Changes to a minibinder against Bursaphelenchus 5-formyltetrahydrofolate cyclo-ligase

A surface that mixes exposed hydrocarbon with charges of both signs poses a double problem: a binder must cover the nonpolar groups without stranding the charged ones away from water or a partner. The site on 5-formyltetrahydrofolate cyclo-ligase from Bursaphelenchus was of this kind, comprising an N-terminal helix and a neighboring acidic loop. The complexes described here were modeled, and every binding outcome was a prediction drawn from them, not a measurement.

Target sequence: MTLKAAKKLLRKEMATKLAQISEDEIDRQSKAVFDKVRSAEWFVQSQRISIYVNTAGEIKTDEIIKLALLENKEVFIPWFQKGNPKMFMVQINSVKEFDDLKPTLWDIRQFESIDGRTTYDNTGPLNLILAPGVAFTRSGDRLGHGMGFYDKFFREHNLNFPNATAPYRVALALNEQILEEVPVEDTDVKINLVLTADD

Starting minibinder, 88 residues: MSEEEKEKKKEEKKKLASKFLTLHIRAVKSLDREDIEKALSVLKKLVSEEDYEKARSALDSIEGDDEEAFEKLLDKIAEIMSEFIEKQ

Structure prediction before any mutation:
Amino acid sequence: MTLKAAKKLLRKEMATKLAQISEDEIDRQSKAVFDKVRSAEWFVQSQRISIYVNTAGEIKTDEIIKLALLENKEVFIPWFQKGNPKMFMVQINSVKEFDDLKPTLWDIRQFESIDGRTTYDNTGPLNLILAPGVAFTRSGDRLGHGMGFYDKFFREHNLNFPNATAPYRVALALNEQILEEVPVEDTDVKINLVLTADD
Amino acid sequence: MSEEEKEKKKEEKKKLASKFLTLHIRAVKSLDREDIEKALSVLKKLVSEEDYEKARSALDSIEGDDEEAFEKLLDKIAEIMSEFIEKQ
């Protein structure tokens, strides 16, 4: 119970803290992170990538998604359905499809429907997951928004592809999201790299 | 109070809130009286005397290293801090 209370408290504080960051500062940090991602070996060599679509107060992923598509990588973005605990990773095939996305659940841009669309598990394992979060430590502890979607997704990937190399997990974070301590459970999956504008 | 002094005071409260959160998480992980004491010392600087005294009195009433009691106290402290954040 105390761990749950600590998580709730930190989410509340971070929401207040992140709401105070100007859009210009988010843009500056997002540009710095983009420049690091595009030149990183783990991005350059990856072919099948899950990339979150940002909401307010997150590192922006629009340019990363577009770059991956223009480089002919297979790109998968989250899709959420109200009342469904499963997050789907749905293939997006073009910059035009991305630009046409509209905000829906939780103000997250996503497809209106996934009927007839490919999910990653239908075509193979992922190489790379670019993940969001509320707060992180440099060592890879991660606090999410409380729905457990990414922790379940990481576990589901391992179950779907137990013989494949696990995807490299990179969190994209604002400098303000890096903390000395983050409340995590032993079963929470660590992030391999937490990437910020400042490092 | 000048605008410069208001901004400095706001910044100091943000630093104290961040320090409290770090210490609270450590106390949750350790369930050690010493870590709870450290978290309370920062809480005293942030919240009302009434709210601080509630947490202080609760800790003083716990004998020894009763981890279940420490957990309940740490939950209460989180509630106190949560309400403080809402008022900001």
């Amino acid at each position: 119970m105390t761990l749950k209370a600590a998580k709730k408290l930190l989410r509340k504080e971070m929401a207040t803290k992140l709401a105070q960051i100007s859009e210009d500062e988010i843009d500056r940090q997002s540009k710095a992170v983009f420049d690091k991602v595009r030149s990183a070996e783990w991005f350059v060599q990856s072919q099948r990538i899950s990339i979150y679509v940002n909401t307010a107060g997150e590192i922006k992923t629009d340019e990363i998604i577009k770059l991956a598509l223009l480089e002919n990588k297979e790109v998968f973005i989250p899709w959420f359905q109200k009342g469904n605990p499963k997050m789907f990773m749905v293939q997006i095939n073009s910059v035009k499809e991305f630009d046409d996305l509209k905000p829906t659940l939780w103000d997250i841009r996503q497809f209106e429907s996934i009927d007839g669309r490919t999910t990653y598990d239908n075509t193979g394992p992922l190489n790379l997951i670019l993940a969001p979060g509320v707060a992180f430590t440099r060592s890879g502890d991660r606090l999410g928004h409380g729905m457990g979607f990414y922790d379940k997704f990481f576990r589901e990937h391992n179950l779907n592809f137990p013989n494949a190399t696990a995807p490299y997990r990179v969190a994209l974070a604002l400098n303000e999201q890096i903390l000395e301590e983050v409340p995590v459970e032993d079963t929470d999956v660590k992030i391999n790299l937490v990437l910020t504008a400042d490092d | 109070m000048s605008e410069e002094e208001k901004e400095k005071k706001k910044e100091e409260k943000k630093k104290l809130a961040s320090k409290f959160l770090t210490l609270h998480i450590r106390a949750v992980k350790s369930l050690d009286r010493e870590d709870i004491e450290k978290a309370l010392s920062v809480l005293k600087k942030l919240v009302s005397e009434e709210d601080y005294e509630k947490a202080r009195s609760a800790l003083d009433s716990i004998e020894g290293d009763d981890e279940e009691a420490f957990e309940k106290l740490l939950d209460k402290i989180a509630e106190i801090m949560s309400e403080f954040i809402e008022k900001q």

The binder initially met the target through its first and fourth helices. Each design was made from the best one so far, the incumbent, and compared with it.

The first design carried S41A, in binder helix 2, where Ser41 had no lasting contact with the target. Predicted affinity was essentially unchanged, and the starting sequence remained the incumbent. Alanine likewise lay away from the interface.

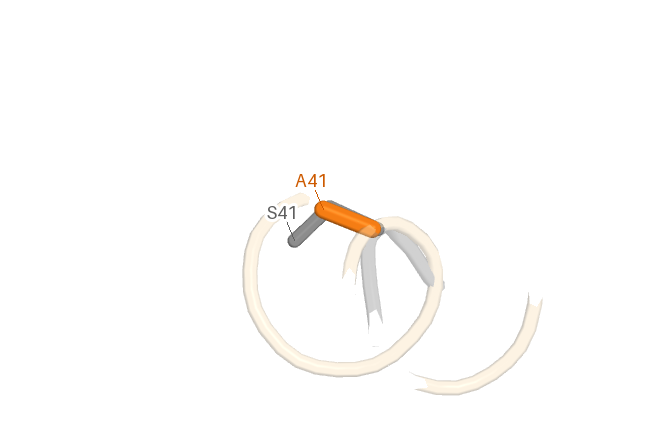
S41A, with no target residue near enough to draw; close-ups show the old side chain in gray, the new in orange and any target residues in blue. Only one of the repeated predictions is pictured each time, with dashes for its possible hydrogen bonds; the text counts only contacts that most of the models share.

E86D shortened a helix 4 glutamate that lay against target Lys12 and formed a salt bridge with it. Predicted affinity rose, and this design became the incumbent. Asp86 kept the salt bridge without the packing, perhaps pairing the charges at a smaller cost in side-chain freedom.

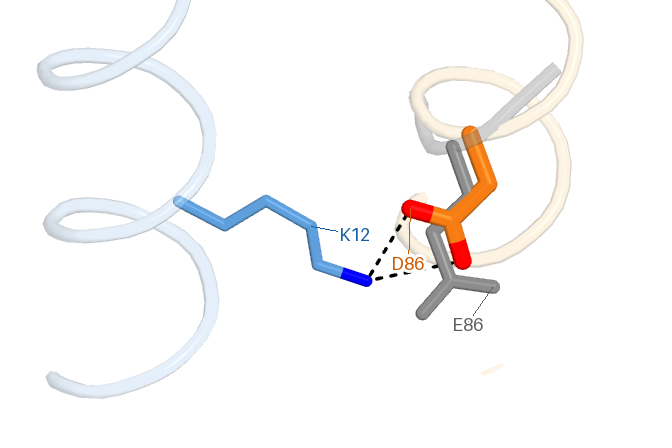
E86D beside target Lys12.

A17V and H24Y came together in helix 1, where Ala17 grazed target Glu13 and His24 rested on target Ala6. The result was a predicted gain, and both were carried forward. Val17 packed against Glu13, while Tyr24 covered target Leu9 as well as Ala6. Binder Val28 also reached Ala6, although binder Thr22 lost its contact with target Glu181. Fuller coverage of the target helix probably helped, but this design did not separate the two changes.

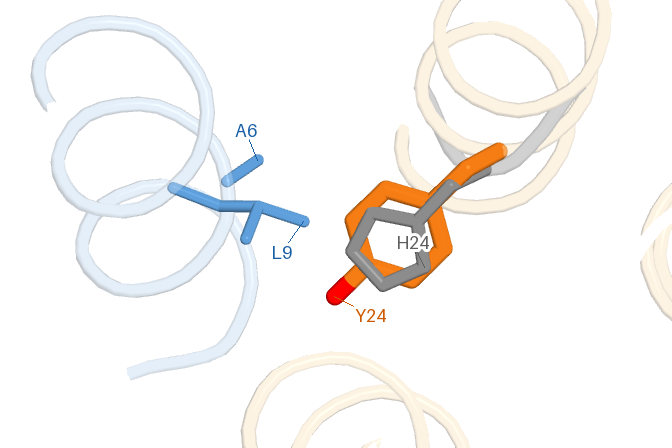
H24Y with target Ala6 and Leu9.

The next design combined K19E, S41A and E53A, in helices 1, 2 and 3, at positions that did not consistently touch the target. Predicted affinity held level, so the incumbent stayed. None of the replacements engaged the target either.

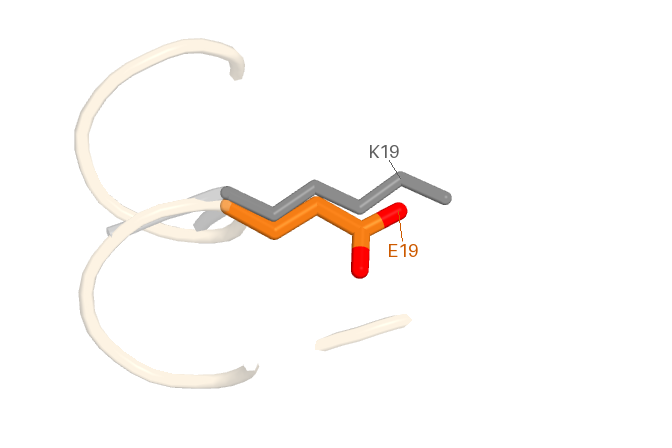
K19E, with no target residue close enough to show.

D75P, A78S and I85V altered helix 4. Asp75 had hydrogen-bonded to target Thr2, Ala78 had brushed target Ala5 and Leu9, and Ile85 had lain against target Lys12 and Glu13. Predicted affinity fell sharply, and the changes were discarded. Pro75 touched Thr2 and Ala5 without the hydrogen bond, Ser78 remained marginal, and Val85 packed only against Lys12. Binder Asp86 gained packing there too, but binder Val28 left Ala6 and the backbone of binder Glu71 lost its hydrogen bond to Thr2. Proline, which lacks a backbone amide hydrogen, may have distorted the helix, though its effect was not isolated.

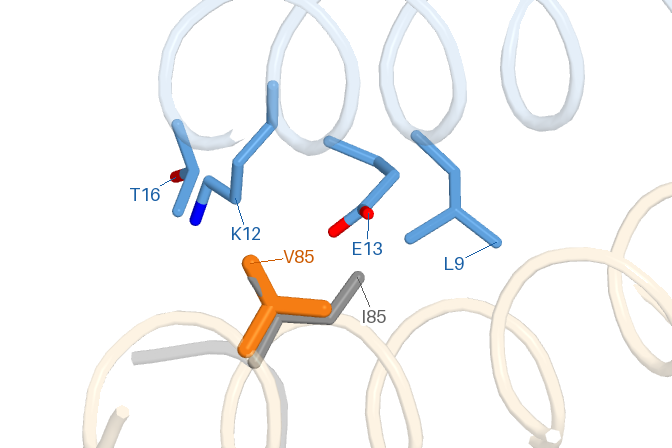
I85V among target Leu9, Lys12, Glu13 and Thr16.

R26E reversed the charge of a helix 1 arginine that formed salt bridges with target Glu180 and Glu181 and leaned on the latter. A large predicted loss followed, and arginine was retained. Glu26 still packed against Glu181 but now placed like charges together, and binder Lys29 lost its hydrogen bond to the backbone of target Val182. The missing salt bridges, compounded by repulsion, were the likely cause.

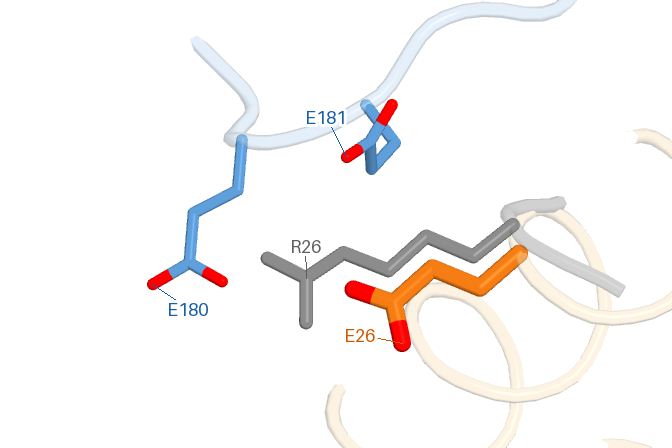
R26E facing target Glu180 and Glu181.

Another design joined E12R and L21M in helix 1 with E49P in helix 3. Of the original residues, only Leu21 steadily touched the target, at Leu9 and Glu13. Predicted affinity rose, and all three changes entered the incumbent. Met21 kept both contacts and added target Leu10, while Arg12 and Pro49 stayed clear of the interface. The longer, flexible methionine plausibly fitted the leucine patch better, although the other changes may have contributed.

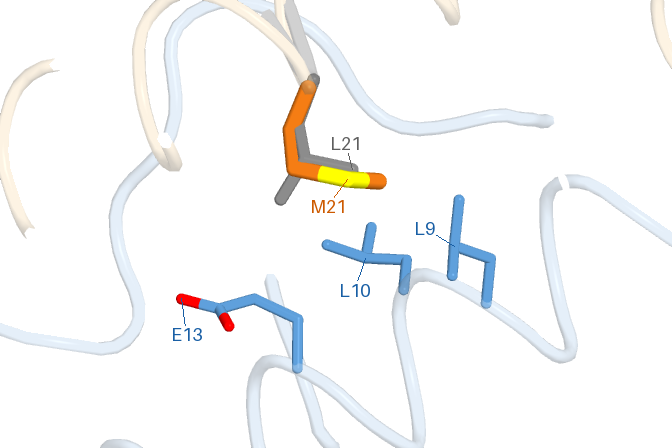
L21M with target Leu9, Leu10 and Glu13.

I85Q put an amide in place of the helix 4 isoleucine that rested on target Lys12 and Glu13. This brought a predicted loss and was not kept. Gln85 only skimmed Glu13, and a new hydrogen bond from the backbone of binder Ser82 to Lys12 did not compensate. Lysine and glutamate carry their charges on hydrocarbon stems, which apparently suited a nonpolar neighbor here.

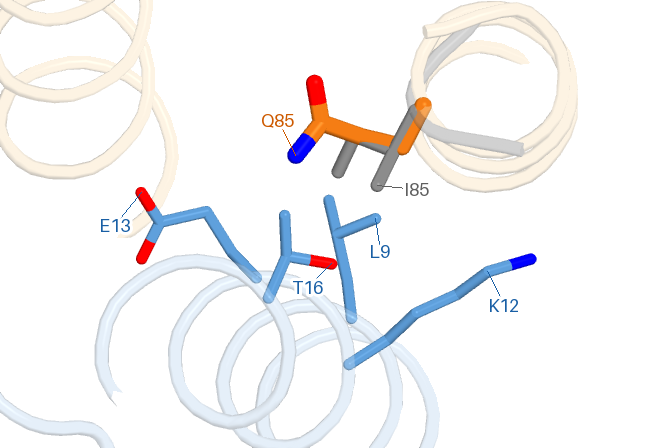
I85Q near target Leu9, Lys12, Glu13 and Thr16.

R26Y exchanged the helix 1 arginine paired with target Glu180 and Glu181 for an aromatic residue. Predicted affinity fell steeply, leaving the incumbent in place. Tyr26 made only glancing contact with Glu181. Because tyrosine is neutral, the result suggested that losing the salt bridges was costly even without added repulsion.

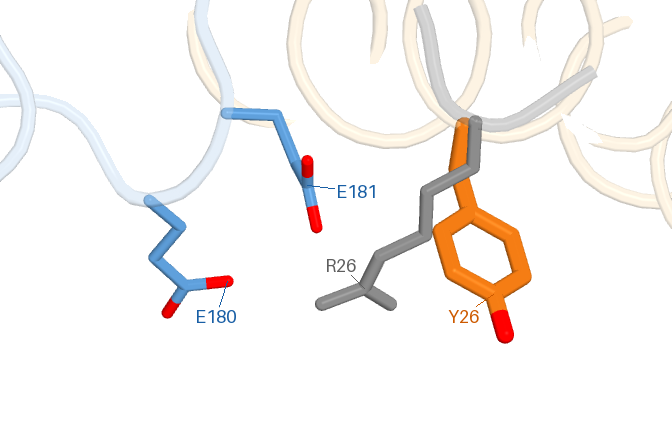
R26Y beside target Glu180 and Glu181.

V17A in helix 1 was combined with E71A and F84W in helix 4. Val17 had packed against target Glu13, Glu71 had met target Thr2 through packing and a backbone hydrogen bond, and Phe84 had no regular target partner. There was neither a clear predicted gain nor a loss, and the incumbent stood. Both alanines scarcely reached the former partners, and Trp84 stayed off the target. The contacts of Val17 and Glu71 thus seemed dispensable, unless the tryptophan offset their loss indirectly.

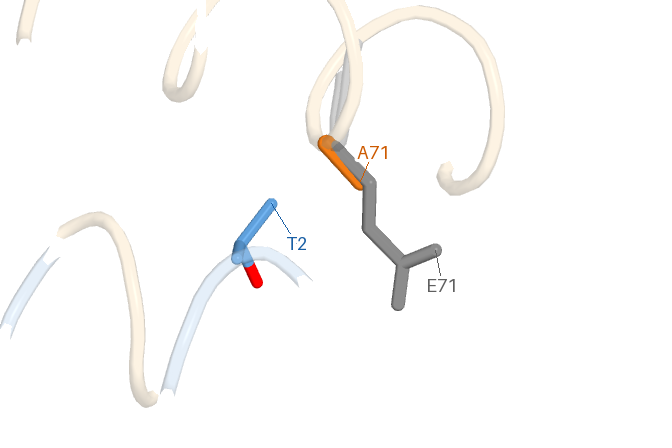
E71A next to target Thr2.

Y24W, E71K and S82F spanned both contact helices. Tyr24 had covered target Ala6 and Leu9, Glu71 had adjoined target Thr2, and Ser82 had hydrogen-bonded to target Lys12. The predicted loss was large, and the design was dropped. Trp24 kept the same partners, but binder Val28 lost Ala6, and Lys71 retained only the backbone hydrogen bond. Phe82 traded the serine's hydrogen bond for packing against target Lys8, Leu9 and Lys12. The bulkier rings may have disturbed the fit, though no single change could be blamed.

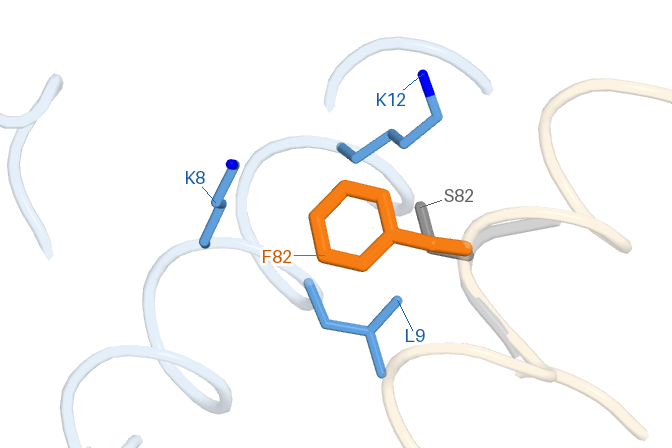
S82F with target Lys8, Leu9 and Lys12.

Y24S, D75Y and S82E replaced the helix 1 ring over target Ala6 and Leu9 and the helix 4 side chains hydrogen-bonded to target Thr2 and Lys12. Predicted affinity fell far below that of the incumbent, which was retained. The binder could not be placed reliably on the target, so no new contacts were available to explain the result. Removing several anchors at once was one possible cause.

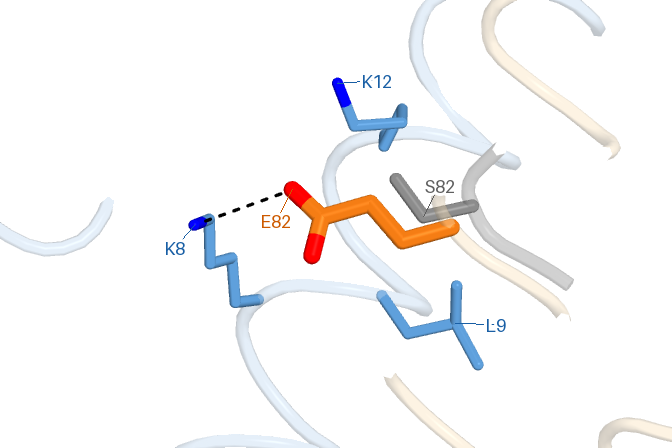
S82E with target Lys8, Leu9 and Lys12.

R26N and D75N introduced asparagine in helices 1 and 4, where Arg26 had bridged target Glu180 and Glu181 and Asp75 had hydrogen-bonded to target Thr2. The pair gave a predicted loss and was set aside. Asn26 lay against Glu181 without salt bridges, and Asn75 lightly touched target Met1, Thr2 and Ala5. This again fitted a need for positive charge at position 26, although the contacts did not establish why the loss was milder than with glutamate or tyrosine.

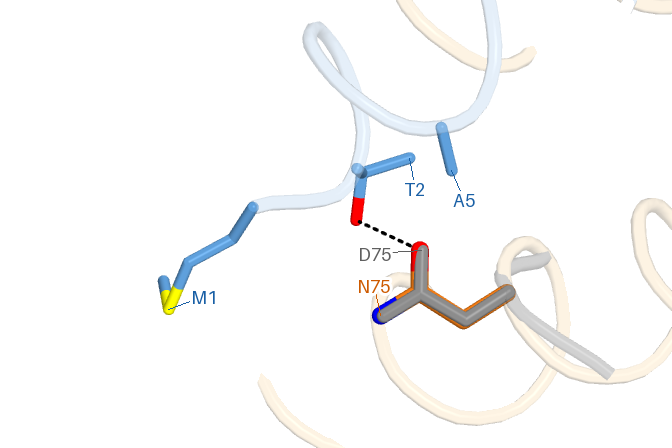
D75N near target Met1, Thr2 and Ala5.

K29L in helix 1 accompanied L74Y in helix 4. Lys29 had formed a salt bridge with target Glu181 and a hydrogen bond to the target backbone at Val182, while Leu74 had rested on target Thr2. Predicted affinity fell, and neither change survived. Leu29 merely brushed target Leu3 and the loop from Glu181 to Val184. Tyr74 still met Thr2, but binder Glu71 and Asp75 lost their hydrogen bonds to it. Lost polar interactions at either location could have been responsible.

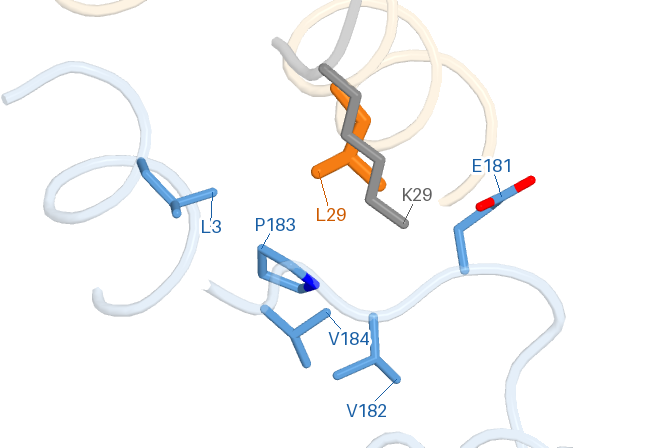
K29L among target Leu3, Glu181, Val182, Pro183 and Val184.

I25V, D32R and E71S lay in helix 1, a loop and helix 4, respectively. Ile25 had packed against target Glu181 and Pro183, Asp32 had no persistent target contact, and Glu71 had touched target Thr2. Predicted affinity stayed about the same, and the incumbent was kept. Val25 met Glu181, Val182 and Pro183, Arg32 remained outside the interface, and Ser71 added a side-chain hydrogen bond to Thr2 alongside the backbone one. The smaller residues appeared to be adequate substitutes.

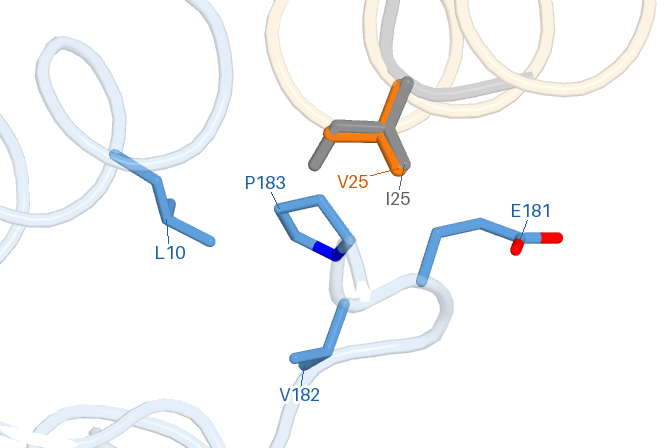
I25V with target Leu10, Glu181, Val182 and Pro183.

The best design overall was the seventh, which had accumulated E12R, A17V, L21M, H24Y, E49P and E86D. It showed a large predicted gain over the start, and its interface was modeled with confidence.

Final sequence: MSEEEKEKKKERKKKLVSKFMTLYIRAVKSLDREDIEKALSVLKKLVSPEDYEKARSALDSIEGDDEEAFEKLLDKIAEIMSEFIDKQ

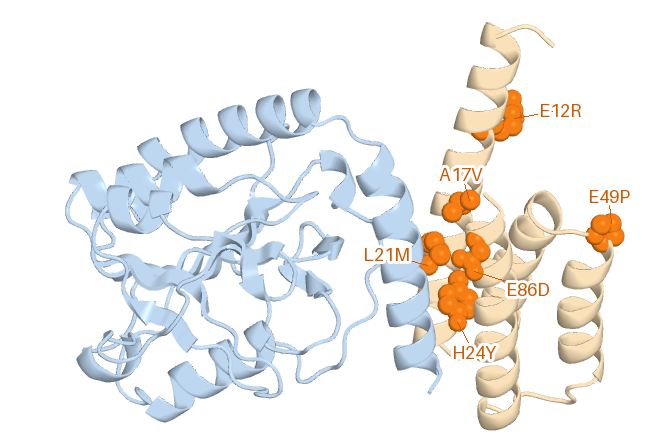
The whole final complex, with the target in pale blue, the binder in pale orange and side chains that differ from the start as orange spheres.

Taken together, the predictions favored positive charge opposite the target's acidic loop. Binder Arg26, paired with Glu180 and Glu181, had the clearest support, and binder Lys29 probably assisted. Along the target helix they favored nonpolar coverage: binder Met21 over Leu9 and Leu10, binder Tyr24 over Ala6 and Leu9, and binder Ile85 against Lys12 and Glu13, though the first two arrived with other changes. Short polar side chains completed the interface, with binder Asp86 and Ser82 at target Lys12 and binder Asp75 at target Thr2.

Binder positions 17, 25 and 71 appeared to tolerate smaller residues, and designs that altered only noncontacting positions made little predicted difference. The predictions disfavored neutral or acidic replacements at position 26 and glutamine at 85. Less certainly, because the changes came in groups, they also argued against proline within helix 4, added bulk at 24 and 82, and giving up the polar contacts at 29 and 75.